A nanobody against the chemotaxis protein CheW

The surface of CheW covered by the starting nanobody was built mostly from β-strands, with a short helical stretch and some loop alongside. It mixed nonpolar side chains, notably valines, with arginines, a lysine and glutamates. Every binding outcome below is a prediction, drawn from structures of the complex that were themselves computed and not measured.

Target, CheW from Gammaproteobacteria: MDSESNMQSTNNLLDGVITDEDDEKYVGPSIRCVMFNLDSEVYGINVKKIREVLRVGAIRKVEGSAPSVLGVINVRGVIVTVVDTRLTYGLPTKPVDDLSRIIIVELDTDNIVGMMVDCVMEVKDIPESQFEPMSATKEGASRYLQGIAHYNGDVIVLIDVDSMFSGQT

Starting nanobody: EVQLVESGGGLVQAGGSLRLSCAASGSNVVFFPQRWYRQAPGKQRELVASIYLSGGTDYVDSVKGRFTISRDNAENTLYLQMNSLKPEDTAVYYCWDKEISPSNDEYWGQGTQVTVSS

Structure prediction before any mutation:
């Protein structure tokens, strides 16, 4: 499943198989991730944890909520808590702009949470061979990371959303 | 550039089945969520079904248990299997895709007519 340059030829990247030795060195499984930014840094979340991506609309503030909680939104009848992902990773707040997005994630507990981020970029398939698990040192926001991947010359920070929100269920 | 083309509509008797398809072309960009909408004569367009990036699905109450949304990533095609059709399902059915990209653009197909006779 070589070139997807035409409309019908993309699928092989998601299947993650040890295949031929002809033209490509696709070996082993991949993780399909939605990529997003906080400032200039690139982050990824496994697509299996993502329901949808929304433009930022009105967020109804909730008194007494944690500092990282921006409020709640109504997603087709479901009330979803929205957090400022920048604050979760120790970054200062940033005003919402027209590139800002809310990523709706579904946790292992079946809870649904919105993550406000600076910009949603694309979907990429990252070979697990390029994944470098986090070190044993777990401080601050690093305890919420699944690992770091190197892809196309970039460093991509992989987020573990279940760890990130484990205290909020 | 991105084009969504629906097919599979037609005339069917009540209790019958149809399978709608929506083929996407013109981009390597991934689309999620993907949805089917419908619009009956004189009514507003309504959401029928959604499929999410995770593979999860949602349906409007009037079609639950009768309609199934699915997709084939290899063929870049969205489906709506419609069973146990009723005259009230008569409408133009539209596919809708949302681009995962900085622009986050939305795309609509031109629609396919479904007519269910009593």
């Amino acid at each position: 499943m070589d070139s997807e340059s035409n409309m019908q030829s993309t699928n092989n990247l998601l299947d993650g198989v040890i295949t031929d030795e002809d033209d490509e060195k696709y070996v082993g499984p991949s993780i399909r991730c939605v990529m997003f930014n906080l400032d200039s840094e690139v982050y990824g979340i496994n697509v299996k944890k993502i329901r949808e991506v929304l433009r930022v609309g009105a967020i109804r503030k909730v008194e007494g909520s944690a500092p990282s909680v921006l409020g709640v939104i109504n997603v087709r009848g479901v009330i979803v808590t929205v957090v400022d992902t920048r604050l979760t990773y120790g970054l200062p707040t940033k005003p919402v702009d027209d590139l800002s997005r809310i990523i709706i994630v579904e946790l292992d507990t079946d809870n649904i949470v919105g993550m406000m981020v600076d910009c949603v970029m694309e979907v990429k398939d990252i070979p697990e061979s390029q994944f470098e698990p986090m070190s044993a040192t777990k401080e601050g926001a690093s305890r919420y990371l699944q690992g770091i991947a190197h892809y196309n010359g970039d460093v991509i920070v992989l987020i573990d959303v279940d760890s990130m929100f484990s205290g909020q269920t | 550039e991105v084009q969504l083309v629906e097919s599979g509509g037609g005339l069917v008797q009540a209790g019958g089945s149809l399978r709608l398809s929506c083929a996407a072309s013109g981009s390597n960009v991934v689309f999620f969520p993907q949805r089917w909408y419908r619009q009956a004569p004189g009514k507003q367009r309504e959401l029928v079904a959604s499929i999410y990036l995770s593979g999860g699905t949602d349906y409007v109450d009037s079609v639950k248990g009768r309609f199934t949304i699915s997709r084939d990533n290899a063929e870049n095609t969205l489906y709506l299997q419609m069973n146990s059709l009723k005259p009230e399902d008569t409408a133009v059915y539209y596919c809708w895709d949302k681009e995962i990209s900085p622009s986050n653009d939305e795309y609509w197909g031109q629609g396919t007519q479904v007519t269910v006779s009593s």

Residues are numbered sequentially along each chain, not by an antibody scheme. At the start, the binder's CDR1 loop lay against target Glu52 and Val123, and CDR2 ran along the target from Val47 to Arg51. CDR3 reached target Val53, Arg55, Arg101 and the strand from Cys119 to Val123. Each candidate was made from the best design so far, called the working design, and compared with it. All mutations were in the binder.

1. Computed for I100K with N104E: weaker binding to the target. The candidate could not be placed reliably on CheW, so only its old contacts are informative. Binder Ile100 had rested on target Val53, Glu122 and Val123, while binder Asn104 had hydrogen-bonded to target Arg101 and the Arg55 backbone. A lysine among valines may have been costly, since charged groups resist leaving water, but the two mutations could not be separated. The starting nanobody remained the working design.

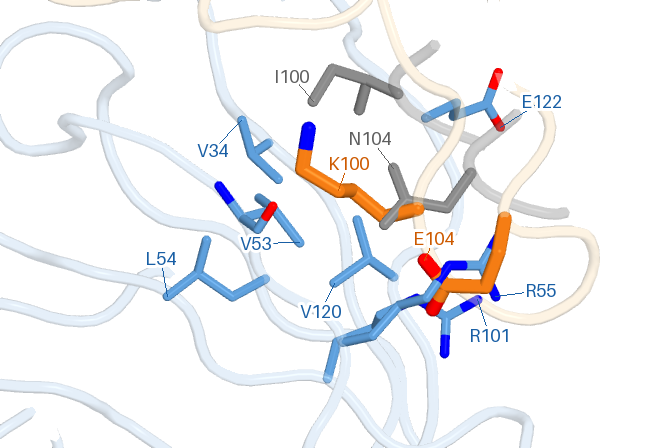
I100K and N104E laid onto the earlier pose near target Val53, Arg55, Arg101 and Glu122, with old side chains gray, new ones orange and target residues blue. Here and below, any dashes link polar atoms that lie close in one sampled model; the description keeps to bonds found in a majority of the models.

2. For this binder, Y52I, I100D and S103H together were predicted to hinder binding. No dependable arrangement of the complex emerged. Binder Tyr52 had leaned on target Arg51 and hydrogen-bonded to Arg76, and binder Ser103 had bonded to target Arg55 through the backbone. Isoleucine has no hydroxyl to replace tyrosine's, and aspartate at position 100 would have brought a negative charge near target Glu122. Either could have contributed, and the candidate was dropped.

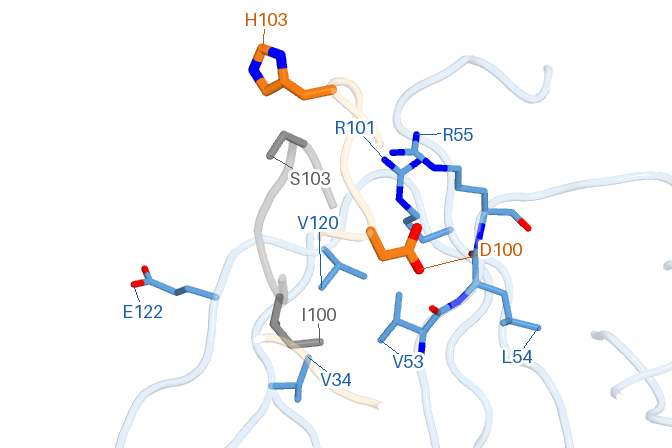
I100D and S103H laid onto the earlier pose near target Val53, Arg55, Arg101 and Glu122.

3. The binder with V30W, L53Y and I100V was expected to bind far more avidly than the working design. Its pose shifted. Binder Leu53 had touched target Val47 and Ile50, whereas Tyr53 lay against Arg32, Val47 and Lys48 and hydrogen-bonded to Arg32. Tyrosine plausibly suited this spot because its ring can cover a valine and the hydrocarbon stems of basic residues while its hydroxyl stays available for bonding.

Binder Val100 kept target Val123 and reached Val34, but left Val53 and Glu122. Binder Trp30 made no lasting contact, although Val30 had touched target Val123. No single mutation could take the credit, and all three entered the working design.

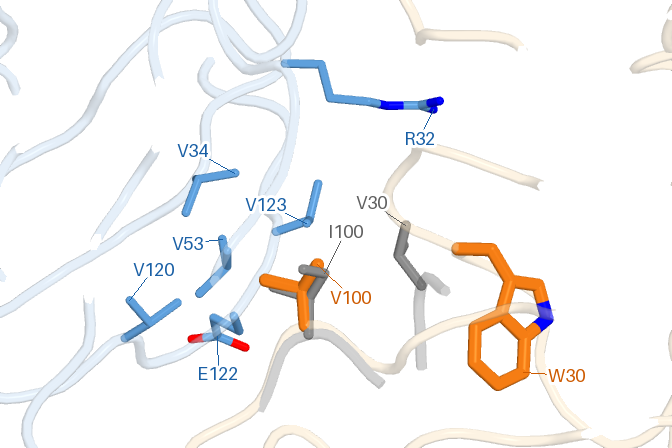
I100V and V30W beside target Arg32, Val34, Val53 and Val123.

4. Computed for W30I, Y53L and K98R: much weaker binding. The model did not settle on a binding position. Leucine at binder position 53 removed the ring and hydroxyl that had engaged target Arg32, and arginine altered the residue that had hydrogen-bonded to the backbone of target Val53. Binder Trp30 had no persistent contact to lose. The missing tyrosine was a reasonable suspect, though not an isolated one, and none of the mutations was kept.

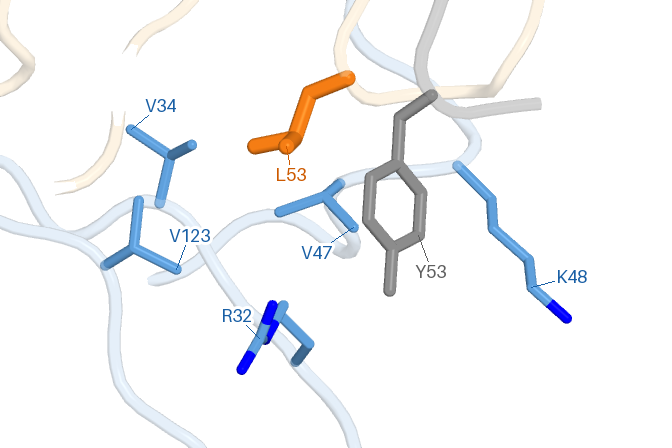
Y53L near target Arg32, Val47 and Lys48.

5. D58E was predicted to be roughly binding-neutral. Binder Asp58, in CDR2, had formed a salt bridge with target Arg51. The longer Glu58 kept that bridge and also reached Arg76, to which binder Tyr52 gained a hydrogen bond. These additions brought no clear benefit, perhaps because exposed charge pairs compete with water and a longer side chain gives up more freedom on binding. Asp58 stayed.

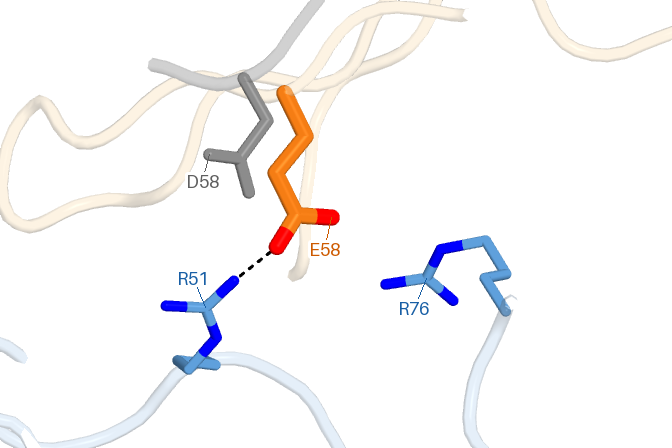
D58E with target Arg51 and Arg76.

6. The binder with P33V and Y53L was expected to bind far less avidly than the working design. Binder Pro33 had sat against target Glu52, but Val33 found no regular partner. Binder Leu53 retained only target Val47, giving up Arg32 and Lys48. Elsewhere, binder Tyr52 lost a hydrogen bond to target Arg51, and binder Asp105 lost a salt bridge to target Arg55. The damage thus spread across all the binding loops, and the pair was discarded.

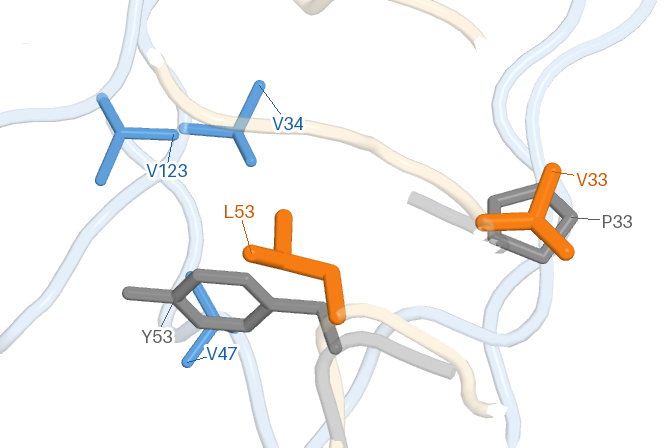
Y53L and P33V near target Val34, Val47 and Val123, with the old binder laid onto the new pose.

7. Computed for F31L, P102M and S103E: a large loss of binding. The candidate's placement was too uncertain to yield contacts. Binder Phe31 had not engaged the target consistently, but binder Pro102 had nestled against target Cys119 and Met121 and made a backbone hydrogen bond to Arg101. Binder Ser103 had made backbone bonds to target Arg55 and Arg101. Because proline restricts the backbone, replacing it may have loosened the loop shape those bonds needed. The working design was unchanged.

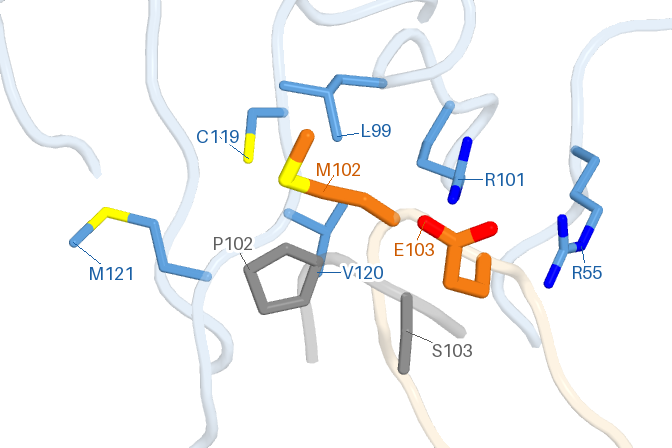
P102M and S103E laid onto the earlier pose near target Arg55, Arg101, Cys119 and Met121.

8. For this binder, F32Y with Y52W was predicted to hinder binding severely. No trustworthy complex was obtained. Binder Phe32 had only grazed target Arg51, while binder Tyr52 had both lain against that arginine and hydrogen-bonded to it. The mutations kept aromatic rings but added bulk beside the same target residue, so crowding was one possible explanation. Neither was retained.

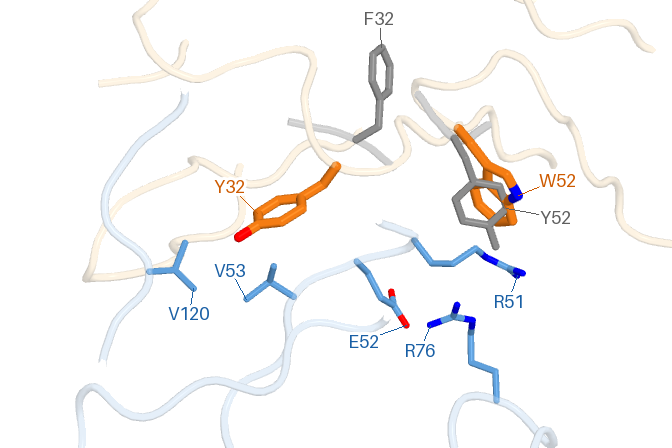
F32Y and Y52W near target Arg51, Glu52 and Arg76.

9. The binder with K98S and V100I was expected to bind more avidly than the working design. Binder Ile100 held target Val34 and Val123, as Val100 had, and also reached Val53 and Glu122. Its extra carbon probably filled this largely nonpolar patch more completely. Binder Ser98 lost the lysine's hydrogen bond to the target Val53 backbone, and the salt bridge from binder Asp105 to target Arg55 disappeared, so the predicted gain required neither. Both mutations were carried forward, their separate shares unknown.

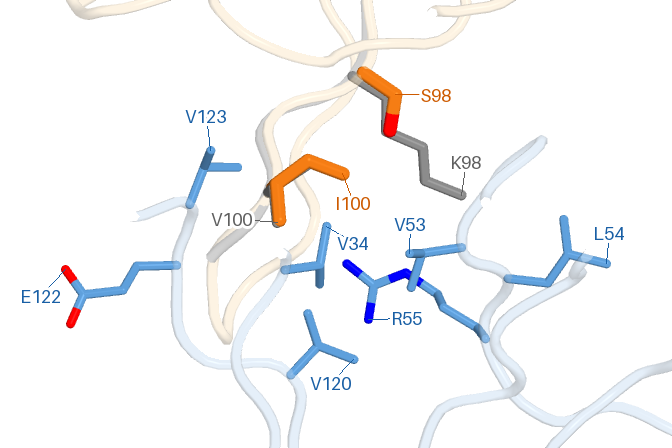
V100I and K98S near target Val34, Val53, Glu122 and Val123.

10. Computed for Y52F, S54D and G55D: much weaker binding to the target. Binder Phe52 still lay on target Arg51 but, lacking a hydroxyl, lost the hydrogen bond. Binder Ser54 had brushed target Lys48, whereas Asp54 formed a salt bridge with Arg51. Binder position 55 had no sustained contact before or after. The new salt bridge evidently did not offset the costs, which may have included the lost hydroxyl and the loss of a flexible glycine. The candidate was set aside.

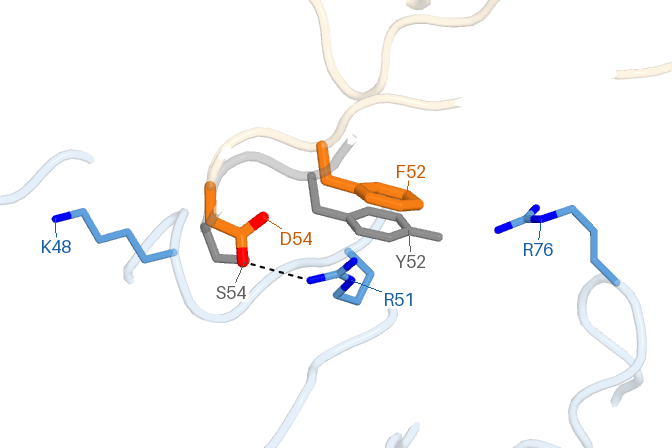
Y52F and S54D with target Lys48, Arg51 and Arg76.

11. P102L with D105T was predicted to hinder binding greatly. The nanobody found no well-defined seat on CheW. Binder Asp105 had been only marginally in contact with target Arg55, while binder Pro102 had engaged target Arg101, Cys119 and Met121. As in candidate 7, a hydrophobic replacement for the proline accompanied a large predicted loss. This suggested that the ring's shape mattered, though both candidates carried other mutations. The working design stood.

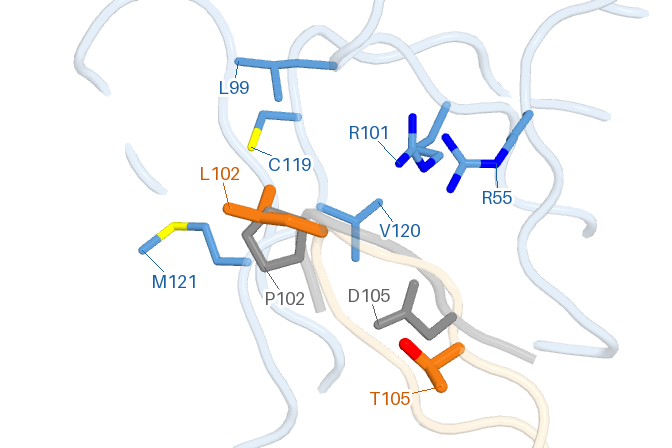
P102L and D105T near target Arg55, Arg101, Cys119 and Met121.

12. The binder with G55D and S101G was expected to bind less avidly than the working design. Binder Asp55 again made no stable contact, and binder Gly101 skimmed target Val120 and Met121 just as Ser101 had. The losses appeared in the neighbors: binder Ile100 left target Glu122, and binder Pro102 left target Cys119 and Met121. Glycine may have made the CDR3 tip too flexible, although a cost from Asp55 could not be excluded. Both mutations were dropped.

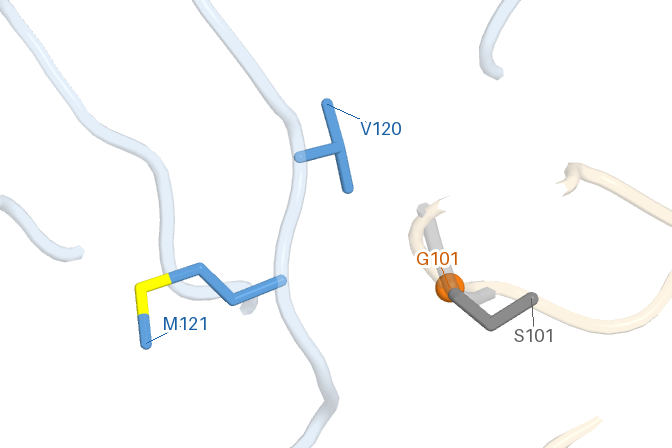
S101G beside target Val120 and Met121.

13. Computed for P33L: tighter binding to the target. Binder Leu33 lay against target Glu52, as the proline had, and neighboring binder Phe32 now contacted Glu52 too. Binder Tyr53 lost its hydrogen bond to target Arg32 but stayed against that side chain. Leucine may have covered the glutamate's hydrocarbon stem better, or let CDR1 settle closer. Valine had made no such contact in candidate 6, so greater reach may have mattered as well as nonpolar character. Leu33 joined the working design.

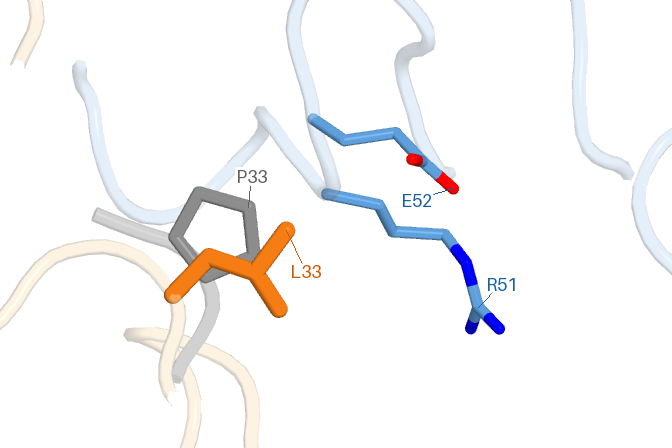
P33L beside target Arg51 and Glu52.

14. For this binder, W30V, Y53L and N104G were predicted to hinder binding sharply. The modeled pose was unreliable. In the working design, binder Trp30 now rested on target Arg32 and Val123, binder Tyr53 covered target Arg32, Val47 and Lys48, and binder Asn104 hydrogen-bonded to the target Val53 backbone. Each mutation shrank a contacting side chain, and together they removed both aromatic rings from target Arg32. The candidate was not kept.

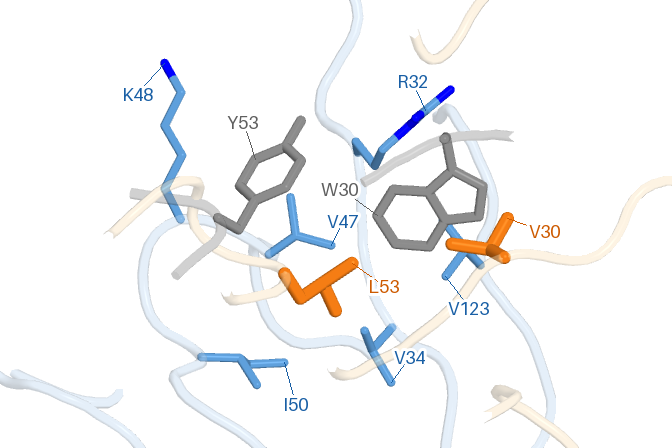
Y53L and W30V near target Arg32, Val47, Lys48 and Val123.

15. The binder with W30F and D58N was expected to bind less avidly than the working design. Binder Phe30 preserved the tryptophan's contacts with target Arg32 and Val123. Binder Asn58, similar in size to aspartate but neutral, lost the salt bridge and only just reached target Arg51. Lost charge was the more visible explanation and fitted the tolerance of glutamate in candidate 5, but the smaller ring may also have contributed. Trp30 and Asp58 stayed.

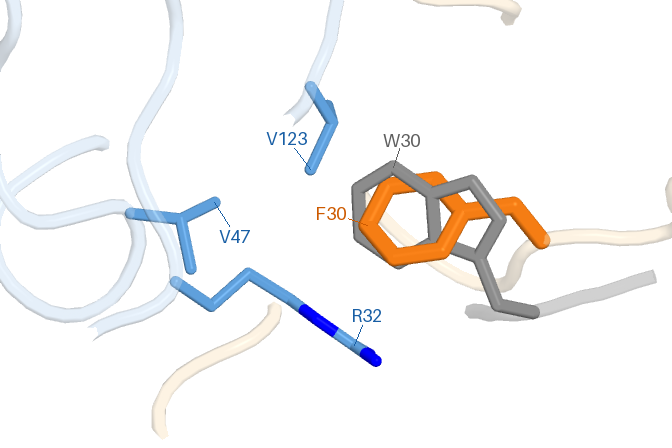
W30F with target Arg32, Val47 and Val123.

16. Computed for F32E with Y53R: far weaker binding. No convincing placement was found. Binder Phe32 had by now spread across target Val47, Ile50, Arg51 and Glu52, and glutamate would have put a charge on that partly nonpolar surface, close to a like charge. Arginine at binder position 53 would have faced the positive target residues Arg32 and Lys48. Repulsion and lost aromatic contact were both plausible, and the mutations were rejected.

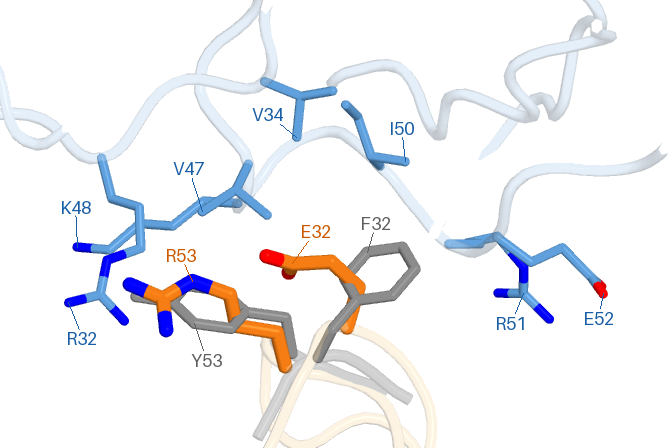
F32E and Y53R laid onto the earlier pose near target Arg32, Val47, Lys48, Ile50, Arg51 and Glu52.

17. F32T was predicted to hinder binding strongly. Where binder Phe32 had covered target Val47, Ile50, Arg51 and Glu52, Thr32 made only glancing contact with Val47 and Arg51. Binder Ile100 also traded target Val34 for Val53. Because this mutation came alone, the loss could be assigned to position 32, where a small polar side chain apparently could not replace a broad ring. Phe32 was retained.

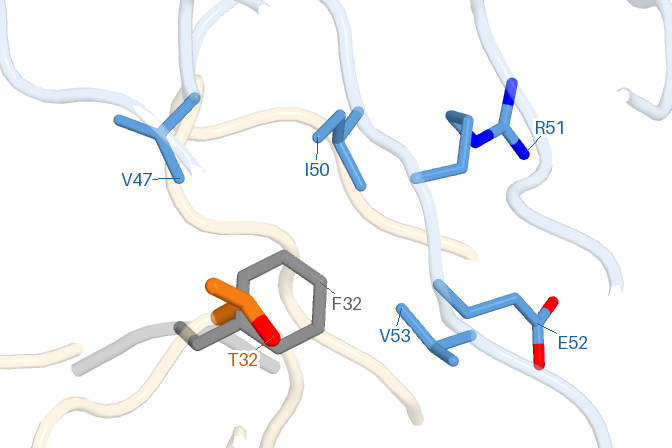
F32T near target Val47, Ile50, Arg51 and Glu52.

The best design overall was candidate 13, which differed from the start by V30W, P33L, L53Y and K98S, with position 100 restored to isoleucine. Its interface was modeled with confidence, and it was predicted to bind far better than the starting nanobody.

Final nanobody: EVQLVESGGGLVQAGGSLRLSCAASGSNVWFFLQRWYRQAPGKQRELVASIYYSGGTDYVDSVKGRFTISRDNAENTLYLQMNSLKPEDTAVYYCWDSEISPSNDEYWGQGTQVTVSS

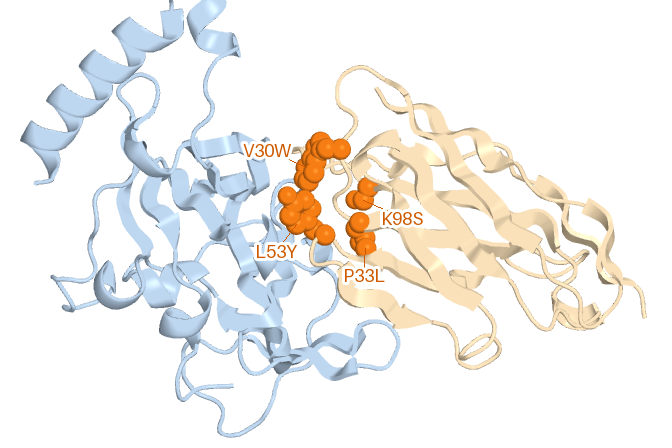
The whole final complex, with the target pale blue, the binder pale orange and side chains that differ from the start as orange spheres.

For this face of CheW, the predictions favored aromatic and aliphatic side chains laid over valines and the stems of charged residues. The clearest evidence came from single mutations, which supported binder Phe32 across target Val47, Ile50, Arg51 and Glu52, and binder Leu33 against target Glu52. Combined mutations pointed to binder Tyr53 on target Arg32, Val47 and Lys48, a large aromatic such as binder Trp30 on target Arg32 and Val123, and binder Ile100 on target Val34 and Val123. They also favored keeping binder Pro102 by target Arg101 and Met121.

Among polar contacts, the predictions favored binder Tyr52 and an acidic residue at binder position 58, both engaging target Arg51. The final model also included a salt bridge from binder Arg35 to target Glu52, never tested by mutation, and a hydrogen bond from binder Asn104 to the target Val53 backbone. The predictions argued against shrinking Phe32 and, less directly, against replacing Tyr53 or Pro102, putting a charge at binder positions 32, 53 or 100, or adding glycine to CDR3. Extra salt bridges did not in themselves improve predicted binding.